# Editing an antibody against a carrier domain-containing protein

The target was a carrier domain-containing protein, or possibly one domain of it: MSTLSNAANDPIRDYIVQEFLAGEDAEDLTDDFDLIESTVVNSLGLVRLISWISDTYGIPVDDIPLEPAAYRTLADIRDFVGRAAPAVA

The starting binder was an antibody Fv: VH: EVQLVESGGGLVQPGGSLRLSCAASGFSVKNFSIHWVRKAPGKGLEWVARIYIAFGSTRYADSVKGRFTISADTSKNTAYLQMNSLRAEDTAVYYCSRFPNGPESAMDYWGQGTLVTVSS VL: DIQMTQSPSSLSASVGDRVTITCRASQDIRNYLAWYQEKPGKAPKLLIYSASNLQSGVPSRFSGSRSGTDFTLTISSLQPEDFATYYCQQYYKKPFTFGQGTKVEIK

The site centred on the target's L21–D25 loop and the helical residues Q18, E19, F20 and D28 on either side. It mixed acidic side chains with hydrophobic ones, including the target's L29, F33, V40 and L44. Numbering runs sequentially along each chain, without a standard antibody scheme.

Every structure and binding effect here was computed, not measured. At each step, a script made swaps in the incumbent, the best design so far.

## Step 1: light-chain F96→S

By the model's reckoning, light-chain F96→S made a far weaker binder than the starting design. In CDR-L3, F96 had rested against the target's G23, and the serine variant could not be placed reliably on the target. Glycine leaves the backbone exposed, so a broad ring may cover it in a way that a small polar group cannot.

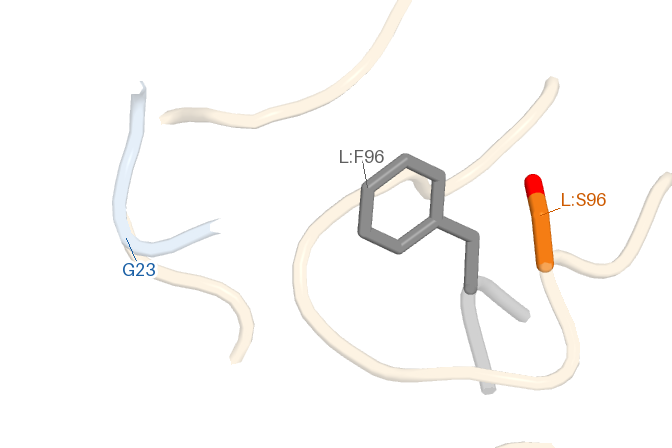
Light-chain F96→S beside the target's G23, with the old side chain gray, the new one orange and target residues blue. Dashes in these pictures mark polar contacts in a single prediction; the text counts only contacts that most of the models share.

## Step 2: heavy-chain R50→I and S57→I, light-chain Y32→H

Heavy-chain R50→I and S57→I with light-chain Y32→H were predicted to reduce affinity sharply, and no dependable complex emerged. In CDR-H2, R50 had formed salt bridges with the target's E24 and D28, while S57 grazed D28. In CDR-L1, Y32 had hydrogen-bonded to the target's Q18 backbone and touched A22. Replacing a positive charge with a hydrocarbon beside acids was a plausible cost, though not an isolated one.

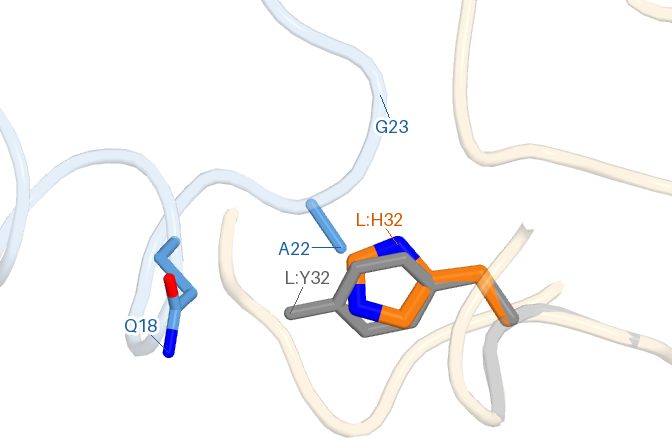
Light-chain Y32→H, laid onto the earlier design's pose, near the target's Q18, A22 and G23.

## Step 3: heavy-chain N31→L, R50→K and N101→H

One would expect heavy-chain N31→L, R50→K and N101→H together to bind far more tightly than the incumbent. In CDR-H3, N101 had lain against the target's V40, whereas histidine met L21 and E24. Heavy-chain K50 kept the salt bridge to E24 but not to D28, and position 31 in CDR-H1 still only brushed the target's E37 and S38.

Heavy-chain Y52 also gained contact with E24, while A54 left the target's F33. Closer packing around the central loop may explain the gain, but no swap could be credited alone. All three were carried forward.

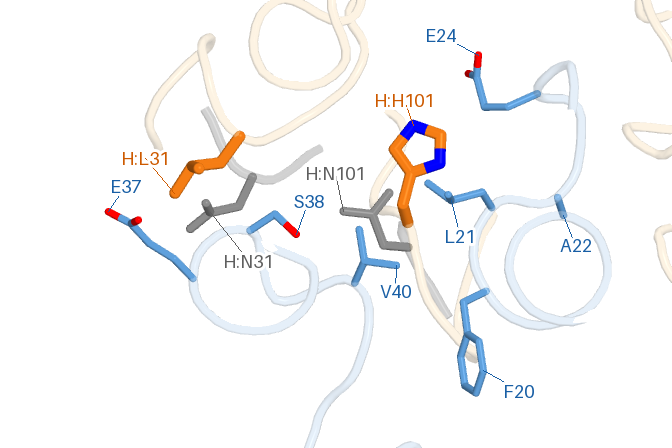
Heavy-chain N101→H and N31→L with the target's F20, L21, A22, E24, E37, S38 and V40.

## Step 4: light-chain Y32→H

Light-chain Y32→H, now alone, was predicted to bind about as tightly as the incumbent. Histidine stayed against the target's A22 but lost the hydrogen bond to the Q18 backbone, and light-chain R30 lost a salt bridge to the target's E19. Those polar links appeared dispensable, hinting that the heavy-chain swaps had caused the drop in step 2. The incumbent stayed.

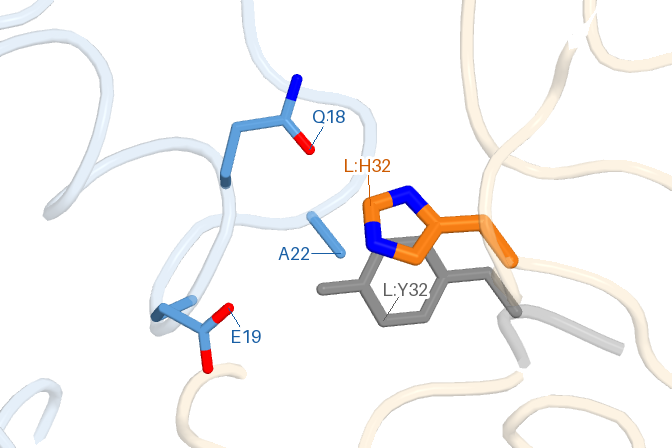
Light-chain Y32→H beside the target's Q18, E19 and A22.

## Step 5: heavy-chain R59→F

The model rated heavy-chain R59→F as good a binder as the incumbent, and it was not kept. The CDR-H2 arginine had paired with the target's D25 and D28, whereas phenylalanine found no lasting partner. Light-chain K94 picked up a salt bridge to D25, perhaps compensating, although it lost its hydrogen bond to the target's G23. Heavy-chain H101 also slipped off E24.

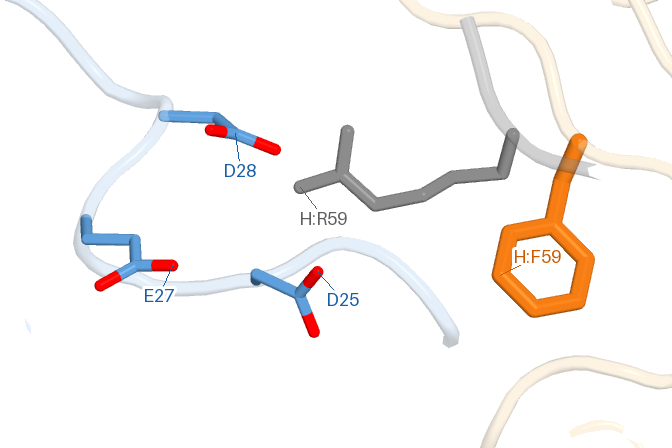
Heavy-chain R59→F near the target's D25, E27 and D28.

## Step 6: heavy-chain S57→F and G102→N, light-chain Y91→M

Heavy-chain S57→F and G102→N with light-chain Y91→M lowered predicted affinity steeply, leaving the binding geometry uncertain. S57 had hydrogen-bonded to the target's D28. G102 in CDR-H3 and Y91 in CDR-L3 had made backbone-to-backbone hydrogen bonds with the target's F20 and G23, respectively, and Y91 had also touched A22. Such bonds need a close approach, which a side chain in place of glycine could obstruct, but any of the swaps might have been responsible.

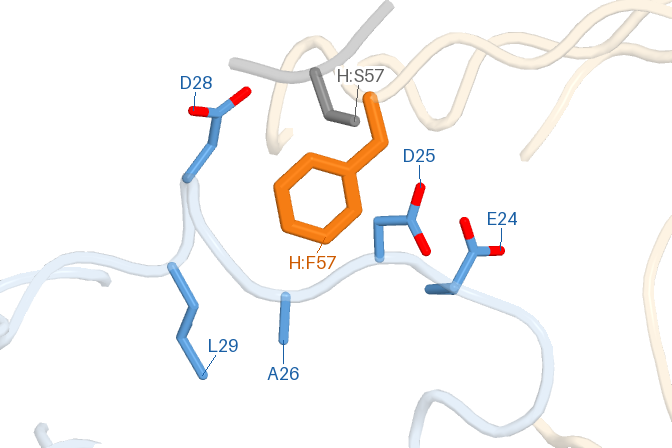
Heavy-chain S57→F beside the target's E24, D25, A26, D28 and L29.

## Step 7: heavy-chain R59→F and F99→T, light-chain Y32→W

With heavy-chain R59→F and F99→T plus light-chain Y32→W, one would expect much weaker binding. The model found no convincing arrangement for the complex. Since R59→F had been neutral alone, suspicion fell on the other swaps or the combination. F99 had only skimmed the target's A22 but may have supported CDR-H3, while tryptophan added bulk where Y32 had met the target's Q18 and A22.

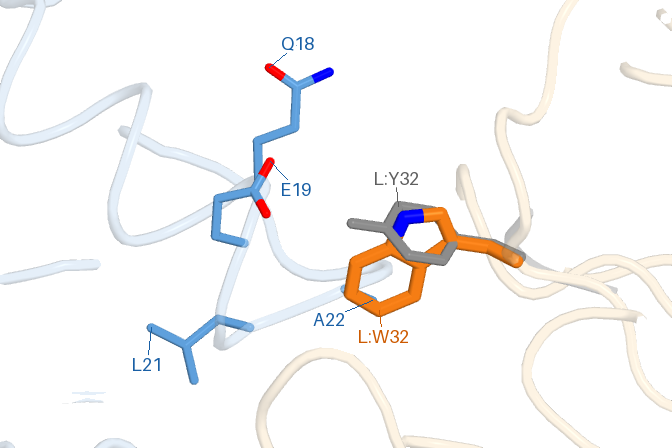
Light-chain Y32→W, overlaid on the earlier design's pose, with the target's Q18, E19, L21 and A22.

## Step 8: heavy-chain F55→S

Heavy-chain F55→S was computed to bind far less tightly than the incumbent. This CDR-H2 ring had nestled among the target's L21, E24, D28, L29 and F33, and with serine the antibody had no trustworthy pose. F55 probably served as an anchor, shielding a hydrophobic patch that serine was too short and polar to cover.

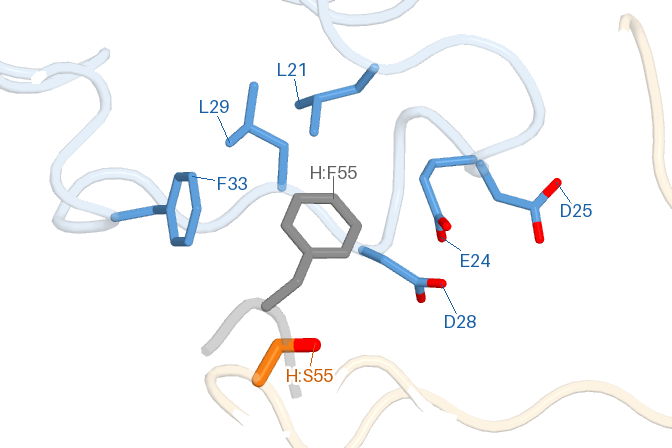
Heavy-chain F55→S, laid onto the earlier design's pose, among the target's L21, E24, D25, D28, L29 and F33.

## Step 9: heavy-chain S57→P

In the model, heavy-chain S57→P bound about as well as the incumbent, which stayed in place. Proline traded serine's hydrogen bond to the target's D28 for simple packing against the same residue, and heavy-chain K50 added packing with the target's E24. A hydroxyl did not seem essential here.

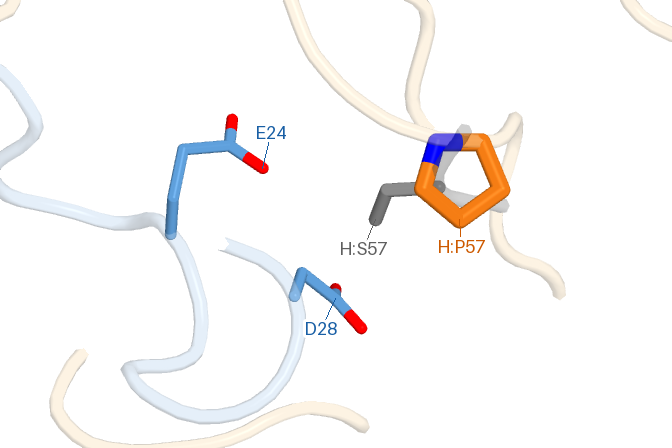
Heavy-chain S57→P beside the target's E24 and D28.

## Step 10: heavy-chain S33→Y, R59→N and P103→L

Heavy-chain S33→Y, R59→N and P103→L were predicted to cut affinity heavily, despite new contacts. Y33 in CDR-H1 pressed against and hydrogen-bonded to the target's E24, which serine had scarcely reached. L103 in CDR-H3 settled against the target's F20, L44 and R48, where proline had made only glancing contacts nearby. N59 gave up the salt bridges to the target's D25 and D28.

Meanwhile, heavy-chain Y52 lost E24, and H101 moved from L21 and E24 to the target's T39 and V40. Tyrosine may have crowded its neighbours, or losing proline may have loosened the loop.

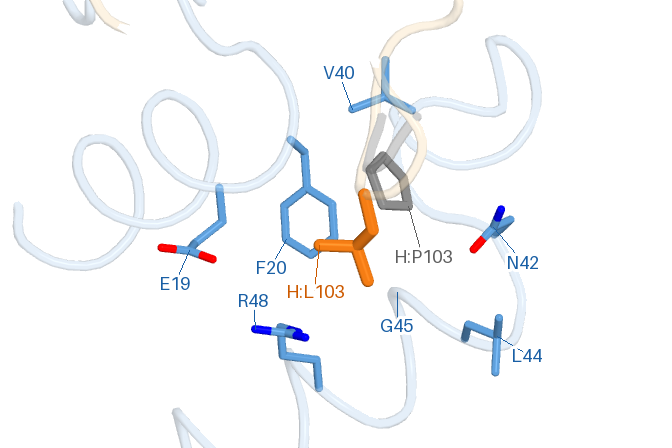
Heavy-chain P103→L with the target's E19, F20, V40, N42, L44, G45 and R48.

## Step 11: heavy-chain S57→G and R59→N, light-chain R30→F

One would expect heavy-chain S57→G and R59→N with light-chain R30→F to bind more weakly. G57 and N59 no longer held the target's D28 or D25. In CDR-L1, F30 merely brushed the target's Q18, where arginine had packed while pairing with E19. Similar links had been lost harmlessly before, so shedding them together may have been the cost. A new salt bridge from light-chain K94 to D25 evidently fell short of repaying it.

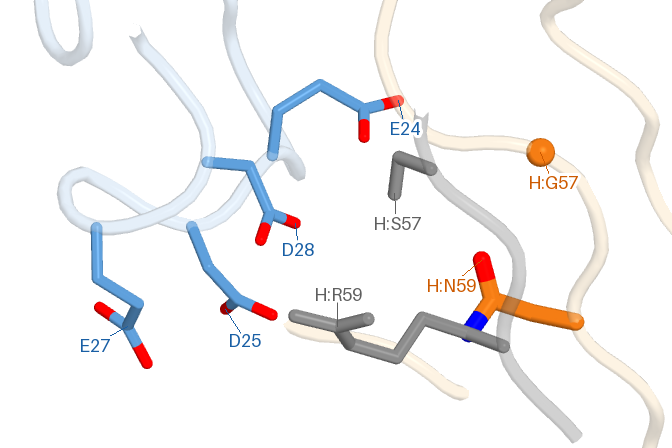
Heavy-chain R59→N and S57→G near the target's E24, D25, E27 and D28.

## Step 12: light-chain K94→L

Light-chain K94→L was predicted to bind more tightly, and it became part of the new incumbent. The CDR-L3 lysine had hydrogen-bonded to the target's G23 backbone and paired with E24, while leucine simply lay against G23. Heavy-chain P103 and E104 gained contact with the target's L44, although light-chain Y91 lost its hold on A22 and G23.

With heavy-chain K50 already pairing with E24, nonpolar cover for the glycine may have been worth more than another charge.

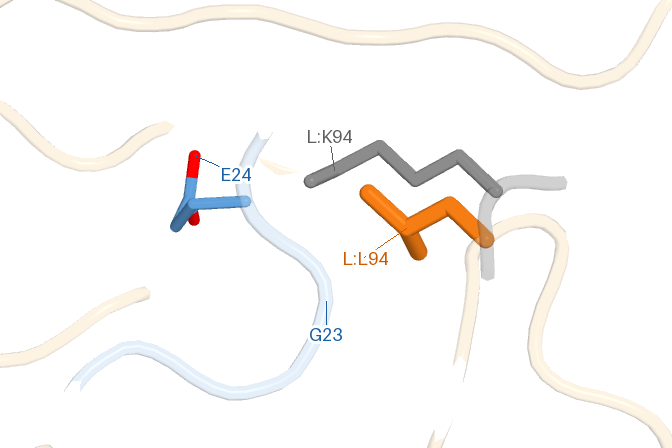
Light-chain K94→L beside the target's G23 and E24.

## Step 13: heavy-chain F55→L, light-chain R30→T and F96→W

By the model's reckoning, heavy-chain F55→L with light-chain R30→T and F96→W gave a weaker binder. L55 still covered the target's hydrophobic patch but missed D28. T30 lost the target's Q18 and E19, and W96, though larger than phenylalanine, only skimmed A22 and G23. Heavy-chain E104 exchanged the target's L44 for a salt bridge with R48. Fit seemed poorer in several places, with no single culprit established.

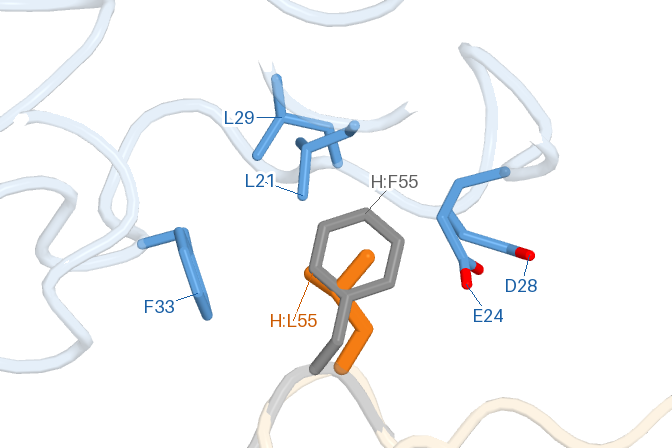
Heavy-chain F55→L among the target's L21, E24, D28, L29 and F33.

## Step 14: light-chain Y32→W

Light-chain Y32→W alone reduced predicted affinity. Tryptophan kept contact with the target's Q18 and A22 and added E19, but lost the hydrogen bond to the Q18 backbone. Histidine had lost that bond without penalty in an earlier incumbent, so the larger ring's fit was the likelier problem.

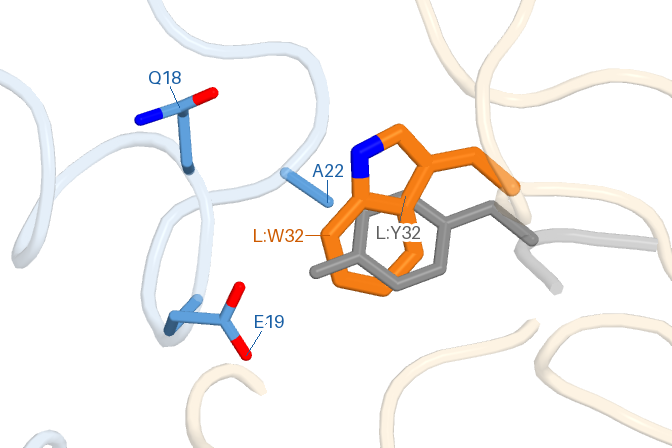
Light-chain Y32→W against the target's Q18, E19 and A22.

## Step 15: heavy-chain Y52→F and S57→R, light-chain Y32→W

One would expect heavy-chain Y52→F and S57→R with light-chain Y32→W to bind less tightly than the incumbent. In CDR-H2, F52 preserved tyrosine's contacts with the target's L21 and E24. R57 formed a salt bridge with the target's D28 in place of serine's hydrogen bond, by then directed at E24. W32 met only the target's E19. Given step 14, tryptophan could account for the decline, leaving the other swaps' value unclear.

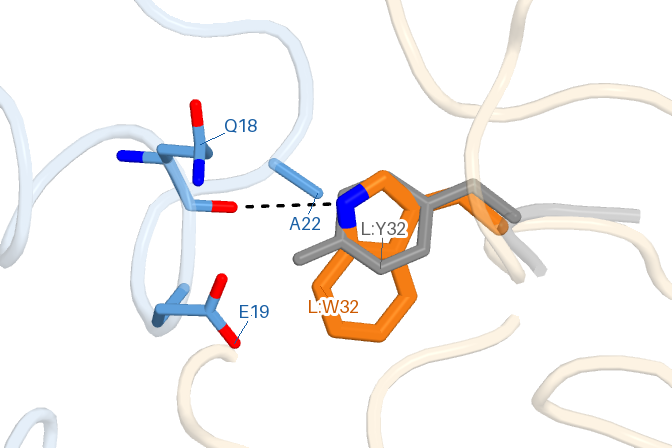
Light-chain Y32→W near the target's Q18, E19 and A22.

## Step 16: heavy-chain S33→A, K50→R and Y52→R

Heavy-chain S33→A, K50→R and Y52→R were predicted to bind about as tightly as the incumbent and were not kept. A33 lost a faint contact with the target's E24. Both arginines paired with E24, with R50 also hydrogen-bonding to the target's G23 backbone and R52 to that of L21 and A22. R52 retained tyrosine's packing too.

However, heavy-chain H101 lost E24, P103 lost the target's N42, and light-chain R30 stopped packing against Q18. These losses, or the cost of burying charge, may have cancelled the gains.

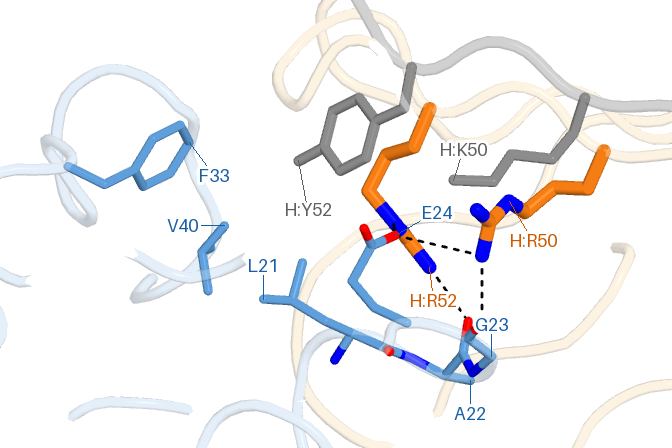
Heavy-chain Y52→R and K50→R with the target's L21, A22, G23, E24, F33 and V40.

## The final design

The best design came from step 12 and carried heavy-chain N31→L, R50→K and N101→H plus light-chain K94→L. It was predicted to bind far more tightly than the start, with moderate confidence in the modelled interface.

Its sequences were: VH: EVQLVESGGGLVQPGGSLRLSCAASGFSVKLFSIHWVRKAPGKGLEWVAKIYIAFGSTRYADSVKGRFTISADTSKNTAYLQMNSLRAEDTAVYYCSRFPHGPESAMDYWGQGTLVTVSS VL: DIQMTQSPSSLSASVGDRVTITCRASQDIRNYLAWYQEKPGKAPKLLIYSASNLQSGVPSRFSGSRSGTDFTLTISSLQPEDFATYYCQQYYKLPFTFGQGTKVEIK

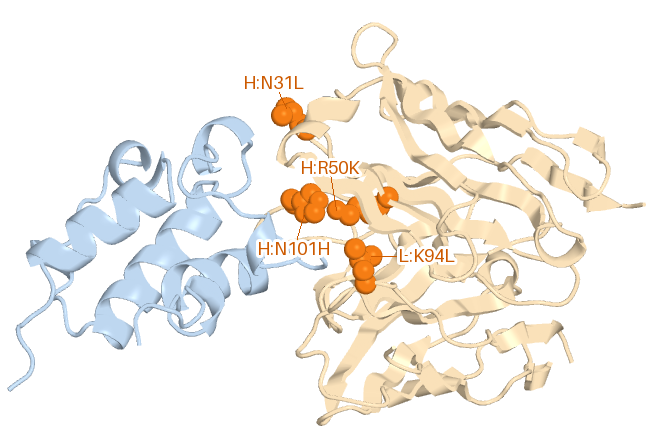
The final complex, with the target pale blue, the binder pale orange and side chains that differ from the start as orange spheres.

## What this target wants from a binder

The predictions favored hydrophobic cover on and beside the target's central loop: phenylalanine at heavy-chain 55 against L21, L29 and F33, and phenylalanine at light-chain 96 with leucine at 94 over G23. They also favored a positive side chain at heavy-chain 50 facing the target's E24, with Y52 and H101 alongside in the best design. Heavy-chain G102 and P103, by the target's F20, looked worth keeping, though neither was swapped alone.

The edges were more forgiving. Light-chain 32 accepted tyrosine or histidine, heavy-chain 57 accepted serine or proline, and heavy-chain 59 could give up its charge.

The predictions argued against serine at heavy-chain 55 or light-chain 96, tryptophan at light-chain 32 and, more tentatively, removing several peripheral polar contacts at once. Extra hydrogen bonds and salt bridges did not reliably raise predicted affinity, and a close fit around the target's L21–E24 stretch appeared to matter more.